# Varying a minibinder against a flavin reductase like protein

The target is a flavin reductase like domain-containing protein from Burkholderiales.

Target sequence: MSTCAAPGGLLLSTDWDKRSLRTTLGRFATGVTIVTTRGPDGSCIGLTVNSFSALSLDPPLVLWSLGKSQGSLEAFRNCSQFAINVLSESQIALSQRFSSPIADRFAGVEFACSDDGIPLIGGCAAYFLCNSYQHMELGDHLLFVGQVERLGMTRDRALLFHDGAYGIPASHPEWRPQSPSVS

Starting binder: SKYDKKYFLISELGDGATLEVWTDDAEELKAAYKAWLASLTPEQQAAAKKLVEEWKDNPFGGAWLLD

Backbone model:
Amino acid sequence: MSTCAAPGGLLLSTDWDKRSLRTTLGRFATGVTIVTTRGPDGSCIGLTVNSFSALSLDPPLVLWSLGKSQGSLEAFRNCSQFAINVLSESQIALSQRFSSPIADRFAGVEFACSDDGIPLIGGCAAYFLCNSYQHMELGDHLLFVGQVERLGMTRDRALLFHDGAYGIPASHPEWRPQSPSVS
Amino acid sequence: SKYDKKYFLISELGDGATLEVWTDDAEELKAAYKAWLASLTPEQQAAAKKLVEEWKDNPFGGAWLLD
């Protein structure tokens, strides 16, 4: 048995399965995003991911990853642009829709398009409009890197995902930030 | 509330055929999908299976439970 112990007696194991890995990964709280682009036939493409992260400030880079079995893989592999739509706390239904096997995900969805036709989902907490920078195959996923061309944010709170469940941000009871200045 | 459930599967075919399931029981999800699939025409079954196959390994949905 190959183990090591963390403080408090937790044993770290080398004998785990895919489900245990997925459950342990879910202990890390994330935001929720819908990544959008246009397919080569002009169709709107979008899917929910929680793999979005910051990468670089100069150049301004972000990343996300997509499983190789996903139906939208080729659209994203071949696109020159994509958008990251950071979901707000009111958008559980959109998160579920864009992570579900639905033939036309955009039916009934409020969205606008960028000057280059990239869908921007209405009501989100933040947006990153990206030029494709690079992608690479790593294990059973492709890692996509985007260079941020435009960005925006709203005052809405972000939607969270943690332990397989949706959440919303709350202040830590010991955190006491300064009050905003008032004029 | 359906958002209190551990698992969900939402599927909509291009012709409007739909399945929506929320449950805490993965076997109930599998049984509901099988029953729905059996109620479809062969063309609809092929479309449904293609959509689900394209969404396997999605952490937000329950599609991998259909294995």

All structures and binding effects here are computed rather than measured, so they may be mistaken.

## 1. Positions 10 and 12

Is it worth changing the binder's isoleucine 10 to valine and glutamate 12 to arginine? Probably not: predicted binding falls sharply, and the starting design remains the parent. Both original residues sit in the first strand, against the target's Ile102. Glu12 also forms a salt bridge with target Arg97 and backbone hydrogen bonds with Pro101 and Ala103. The new design cannot be placed reliably. Repulsion between arginines is plausible, but the two replacements are not separated here.

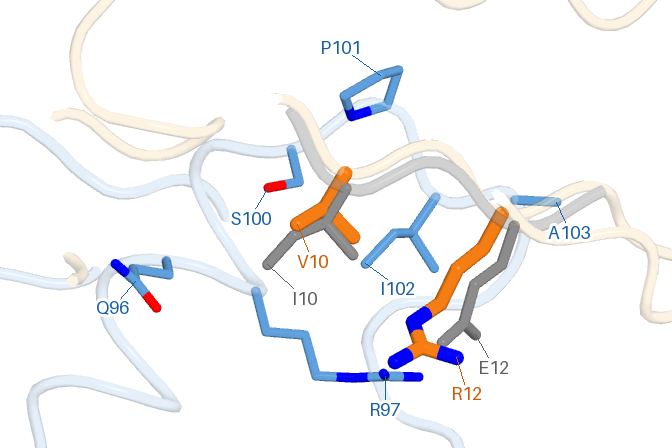
Isoleucine 10 to valine and glutamate 12 to arginine, overlaid on the parent's pose, with old side chains gray, new ones orange and target residues, including Arg97 and Ile102, blue. Here and below, any dashes link polar atoms that lie close in one sampled model; the text follows the consensus of the predictions, so the two can differ.

## 2. Position 13

If we change the binder's leucine 13 to alanine, do we lose affinity? Yes, predicted affinity falls, so the parent stays. Leu13, in the first strand, only grazes the target's Ala103, yet the alanine design has no dependable binding position. So faint a contact does not explain the loss.

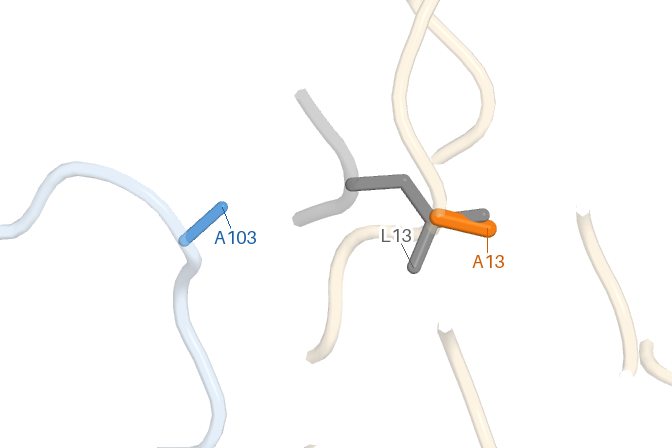
Leucine 13 to alanine, overlaid on the parent's pose beside target Ala103.

## 3. Positions 51 and 57

What is the effect of changing the binder's leucine 51 to glutamine and aspartate 57 to alanine? Strongly unfavourable in the prediction, and neither is kept. Leu51, in the second helix, rests against the target's Pro101, Ile102 and Ala103, while the binder's loop residue Asp57 pairs with target Arg22. No trustworthy complex emerges. Either the added polarity at 51 or the lost charge at 57 could be responsible.

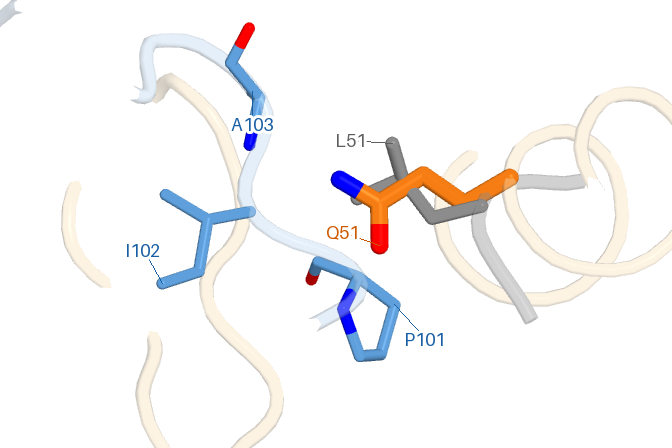
Leucine 51 to glutamine, overlaid on the parent's pose beside target Pro101, Ile102 and Ala103.

## 4. Position 51

Would changing the binder's leucine 51 to tyrosine pay off? Probably not; binding is predicted to fall, and we keep the parent. Tyrosine puts a rigid ring and a hydroxyl where leucine meets the target loop from Pro101 to Ala103. It may fit that surface poorly, though its own contacts are too uncertain to read.

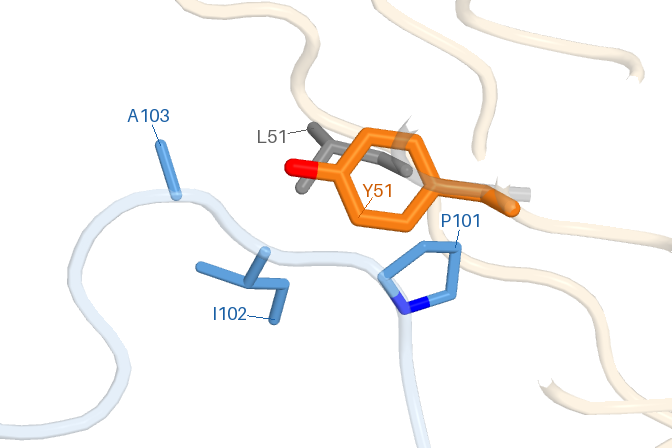
Leucine 51 to tyrosine, with target Pro101, Ile102 and Ala103.

## 5. Positions 11 and 57

Do we lose affinity by changing the binder's serine 11 to proline and aspartate 57 to leucine? Yes, a large loss is predicted, and the parent stands. Ser11, in the first strand, hydrogen-bonds to the backbone of target Pro101. Proline has neither a hydroxyl nor a backbone NH to donate, and leucine cannot reproduce Asp57's salt bridge to target Arg22. Either could matter, and the model offers no reliable arrangement to inspect.

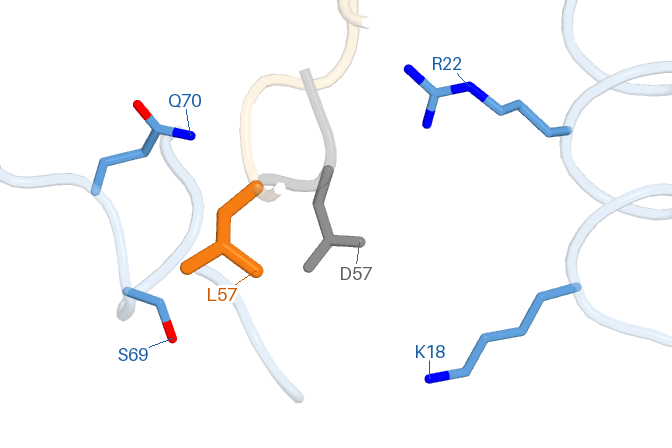
Aspartate 57 to leucine, with target Lys18, Arg22, Ser69 and Gln70.

## 6. Position 51

How does changing the binder's leucine 51 to tryptophan affect binding? Unfavourably: modelled binding suffers, so leucine stays. The design's placement on the target is uncertain. Tryptophan is largely hydrophobic, which suggests that leucine's fit against target Pro101, Ile102 and Ala103 also depends on size and shape.

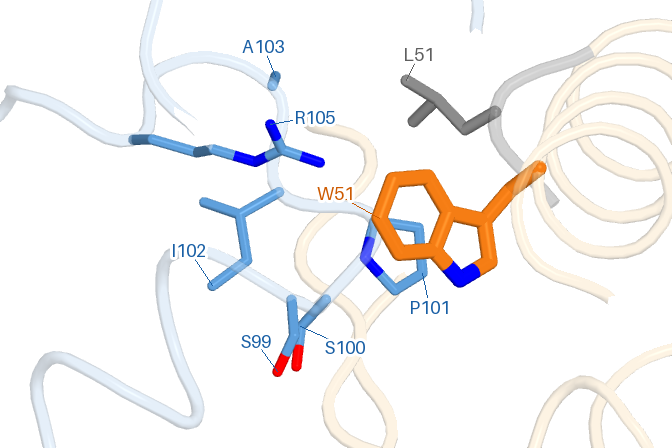
Leucine 51 to tryptophan, with target Ser99 through Ala103 and Arg105.

## 7. Position 55

Is changing the binder's tryptophan 55 to asparagine worthwhile? Probably, yes. A gain in binding is predicted, and this design becomes the parent. Trp55, in the second helix, lies against the target's Leu47, Gln70, Ser99, Ser100, Pro101 and Arg105. Asn55 exchanges that broad contact for a hydrogen bond to Arg105.

Elsewhere, binder Ser11 settles against target Pro101, and binder Asp57 trades its salt bridge with target Arg22 for a hydrogen bond to Ser69. A small amide may suit this mostly polar patch better than a bulky ring.

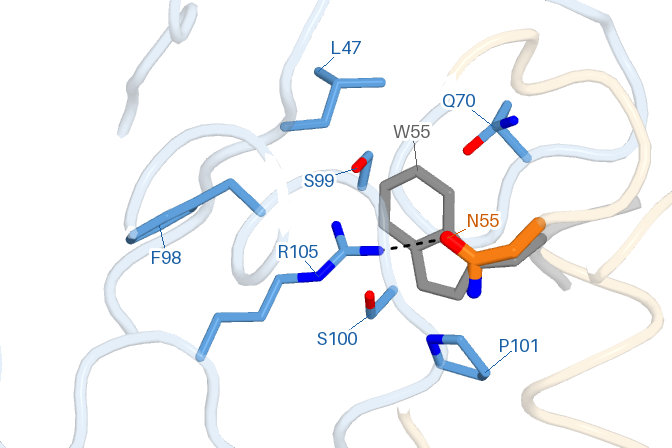
Tryptophan 55 to asparagine, with target residues including Gln70, Ser99 and Arg105.

## 8. Position 12

If we change only the binder's glutamate 12 to arginine, does affinity drop? Yes, it is expected to drop steeply, and the parent is retained. Glu12 pairs with the target's Arg97, whereas the arginine design finds no convincing position. This replacement is thus damaging without valine at 10, probably because it turns an attraction into a repulsion.

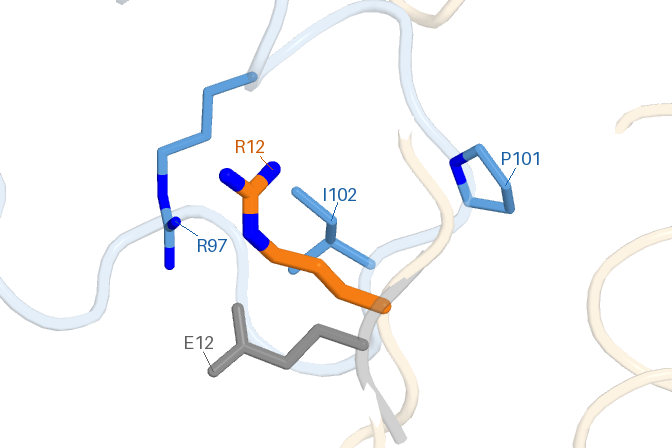
Glutamate 12 to arginine, overlaid on the parent's pose beside target Arg97, Pro101 and Ile102.

## 9. Positions 13 and 51

What follows from changing the binder's leucine 13 to valine and leucine 51 to phenylalanine? Predicted binding suffers badly, and both are set aside. In the parent, Leu13 brushes target Ala103 and Leu51 covers Pro101 to Ala103; the new contacts cannot be assigned with confidence. The result agrees with the other rings tried at 51, but valine may share the blame.

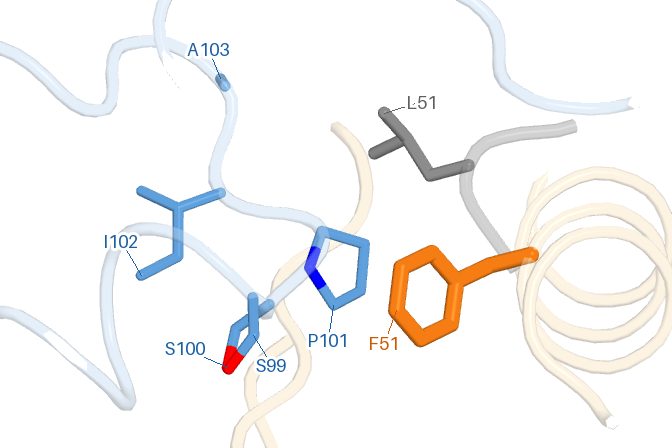
Leucine 51 to phenylalanine, with target Ser99 through Ala103.

## 10. Positions 14 and 26

Should we change the binder's glycine 14 to alanine and alanine 26 to glutamate? Probably, yes. Binding is predicted to improve, and both pass into the new parent. Loop position 14 skims the target's Ala103 before and after. In the first helix, Ala26 has no lasting target contact, but Glu26 reaches target Arg19 to form a salt bridge. That pairing is a tempting explanation, although alanine might also help by stiffening the loop.

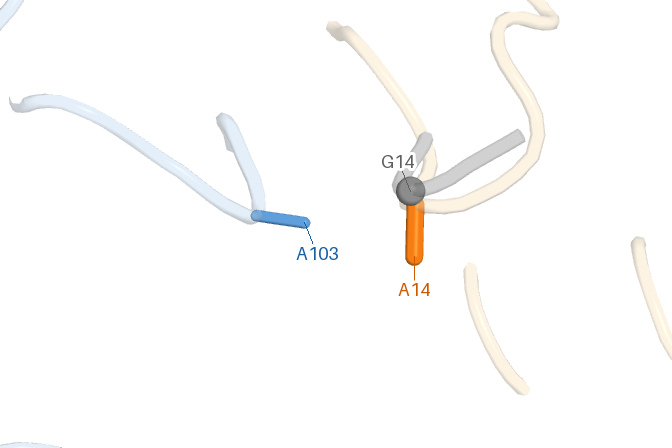
Glycine 14 to alanine, with target Ala103.

## 11. Position 12

Does changing the binder's glutamate 12 to leucine cost affinity? Yes, computed affinity falls, so glutamate stays. Leu12 preserves the backbone hydrogen bonds to target Pro101 and Ala103 and the contact with Ile102. The salt bridge to target Arg97 disappears, as does binder Ser11's packing against Pro101. A neutral residue hurts less than arginine does, which supports a role for charge here.

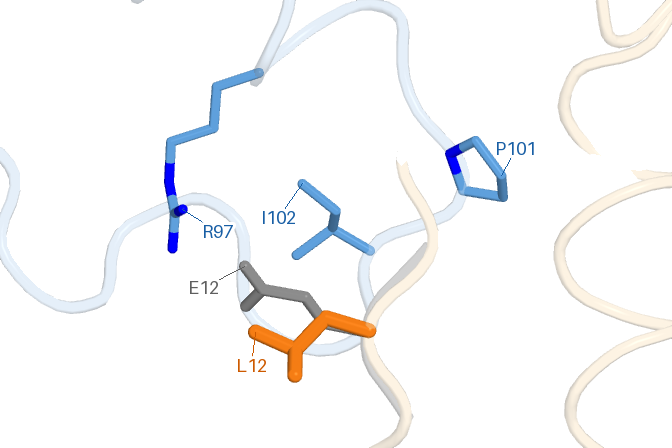
Glutamate 12 to leucine, with target Arg97, Pro101 and Ile102.

## 12. Position 55

What is the effect of returning the binder's asparagine 55 to tryptophan? Very unfavourable: predicted binding is far weaker, and Asn55 remains. The ring regains its earlier contacts, including the target's Leu47, Gln70 and Pro101, but gives up the hydrogen bond to Arg105. Touching more of the target need not mean fitting it better.

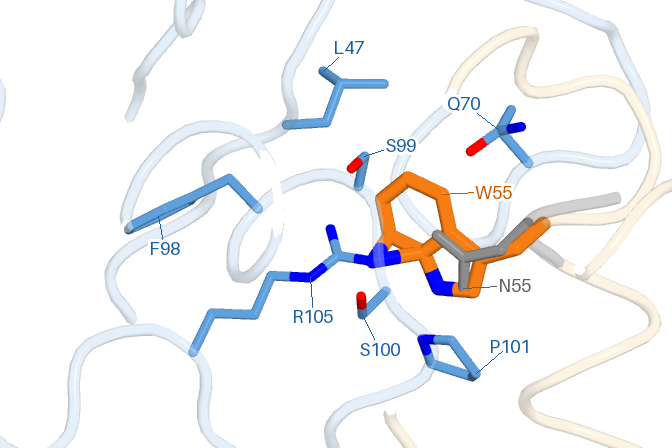
Asparagine 55 to tryptophan, with target residues including Leu47, Gln70 and Arg105.

## 13. Positions 7 and 60

Is there anything to gain from changing the binder's tyrosine 7 to tryptophan and phenylalanine 60 to threonine? Probably not; weaker binding is predicted, and the parent is unchanged. Phe60 reaches from a loop to nestle among the target's Val32, Thr48, Val49, Asn50, Ser99, Phe161 and Tyr166, whereas Thr60 scarcely reaches Thr48.

In the first strand, Trp7 loses tyrosine's light touch on target Arg19, and binder Glu26's salt bridge to that arginine also goes. Vacating the largely hydrophobic pocket is a likely cost, though neither replacement is tested alone.

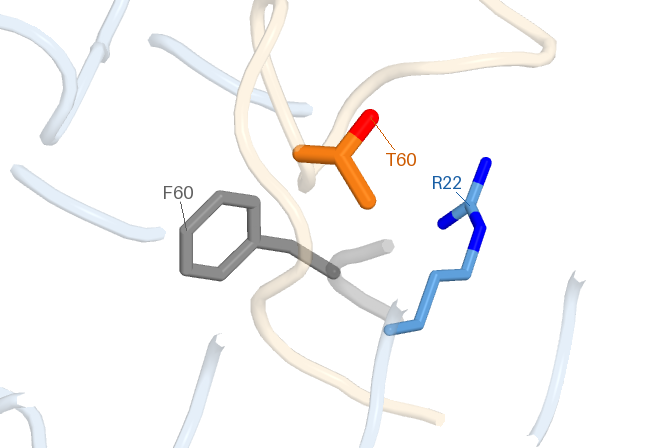
Phenylalanine 60 to threonine, with the parent overlaid on the new pose and target Arg22 drawn.

## 14. Position 51

If we change the binder's leucine 51 to glutamate, is affinity lost? Yes, the predicted loss is large, and we stay with the parent. Of leucine's three target partners, Glu51 holds only Pro101. The binder's Leu9 and Ser11 also stop packing against that proline, although its Tyr3 gains contact with target Gln96. A carboxylate probably sheds water at too high a price on this nonpolar surface.

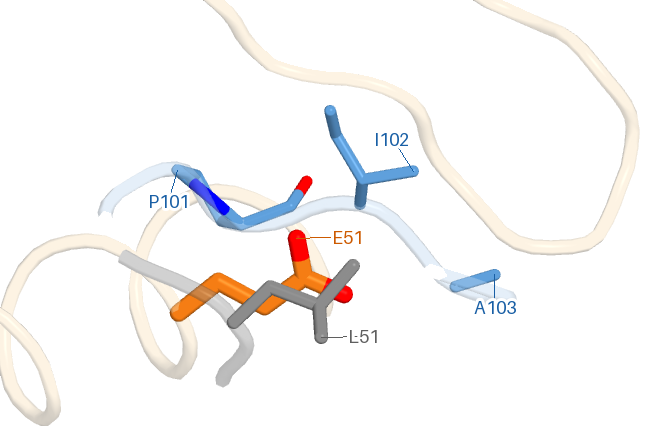
Leucine 51 to glutamate, with target Pro101, Ile102 and Ala103.

## 15. Position 3

How does binding respond to changing the binder's tyrosine 3 to tryptophan? It is predicted to suffer, so tyrosine is kept. In the parent, this loop residue leans on the target's Ile92, and tryptophan adds Ala93 and Gln96. These extra contacts do not account for the decline.

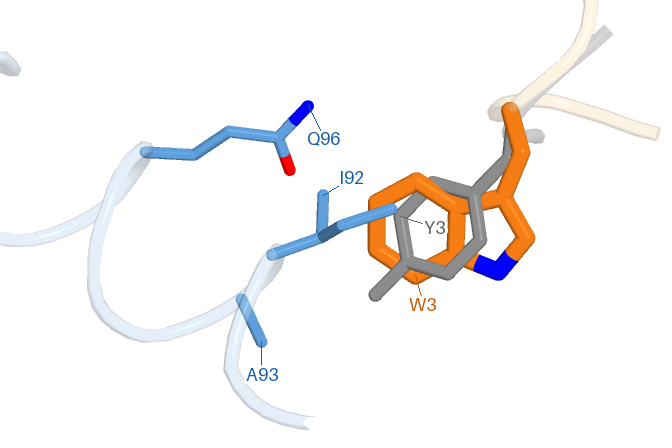
Tyrosine 3 to tryptophan, with target Ile92, Ala93 and Gln96.

## 16. Position 22

Is it worth changing the binder's tryptophan 22 to arginine? Probably, yes. Stronger binding is expected, and this design becomes the parent. Trp22, in the second strand, rests against the target's Gln96, and arginine hydrogen-bonds to it instead. Binder Tyr3 also gains contact with target Ala93 and Gln96, and binder Asn55 adds a hydrogen bond to the backbone of target Ser99. A flexible donor may complement glutamine's amide better than the ring does.

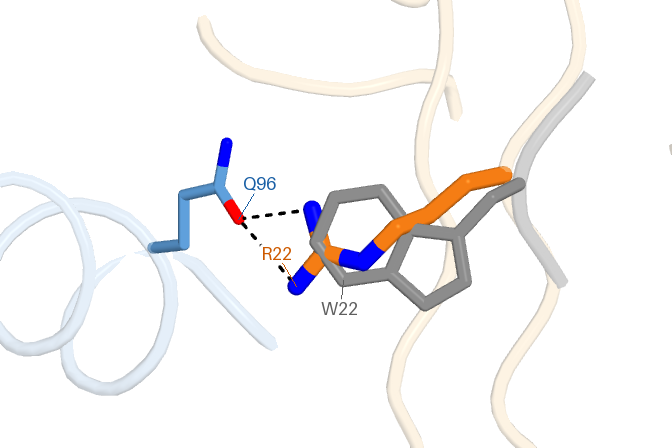
Tryptophan 22 to arginine, with target Gln96.

## 17. Position 51

Do we lose affinity by changing leucine 51 to tyrosine in this parent? Yes, modelled affinity falls sharply, and the replacement is dropped. Tyr51 hydrogen-bonds to the backbone of target Ser99 and touches Ser100 and Pro101, but leaves Ile102 and Ala103. The binder's Leu9 and Val52 lose contact with target Pro101, and its Glu12 loses the salt bridge to target Arg97. The ring seems to gain one bond by unsettling its neighbours.

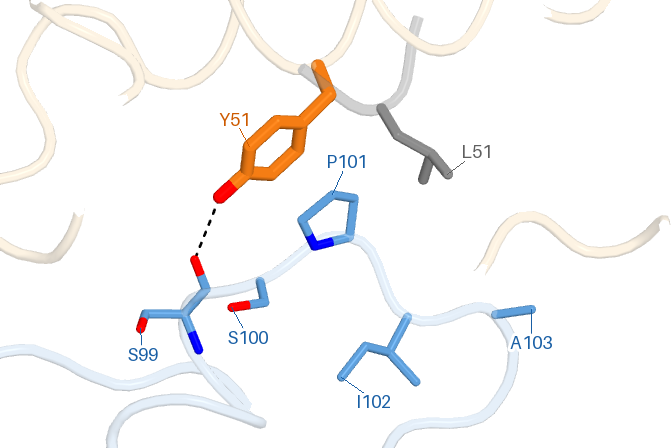
Leucine 51 to tyrosine, with target Ser99 through Ala103.

## The resulting binder

The best design overall is design 16: SKYDKKYFLISELADGATLEVRTDDEEELKAAYKAWLASLTPEQQAAAKKLVEENKDNPFGGAWLLD

It carries tryptophan 55 to asparagine, glycine 14 to alanine, alanine 26 to glutamate and tryptophan 22 to arginine, and is predicted to bind far better than the starting design.

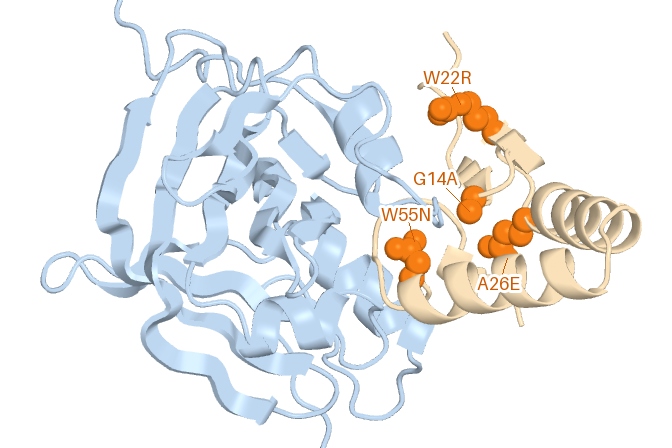
The whole final complex, with the target pale blue, the binder pale orange and side chains that differ from the start as orange spheres.

The predictions favor a binder that grips the target's Pro101 to Ala103 loop with both a strand and a helix. Binder residues 9 to 12 supply packing and hydrogen bonds to the loop's backbone, with a negative side chain at 12 facing target Arg97. From the helix, Leu51 and Val52 provide compact aliphatic surfaces. Nearby, the binder's aromatic Phe60 occupies the pocket lined by target Val32, Val49, Phe161 and Tyr166.

Around this core, the predictions favor polar partners: asparagine at 55 for target Ser99 and Arg105, and arginine at 22 for target Gln96. Glutamate at 26 pairs with target Arg19, though its predicted benefit is seen only together with Ala14. Binder Tyr3 and Leu13 are also best retained, for reasons the contacts leave unclear.

The changes to avoid, by these predictions, are removing or reversing the charge at 12, placing a ring or a negative charge at 51, and using tryptophan at 3, 22 or 55, however much of the target it touches.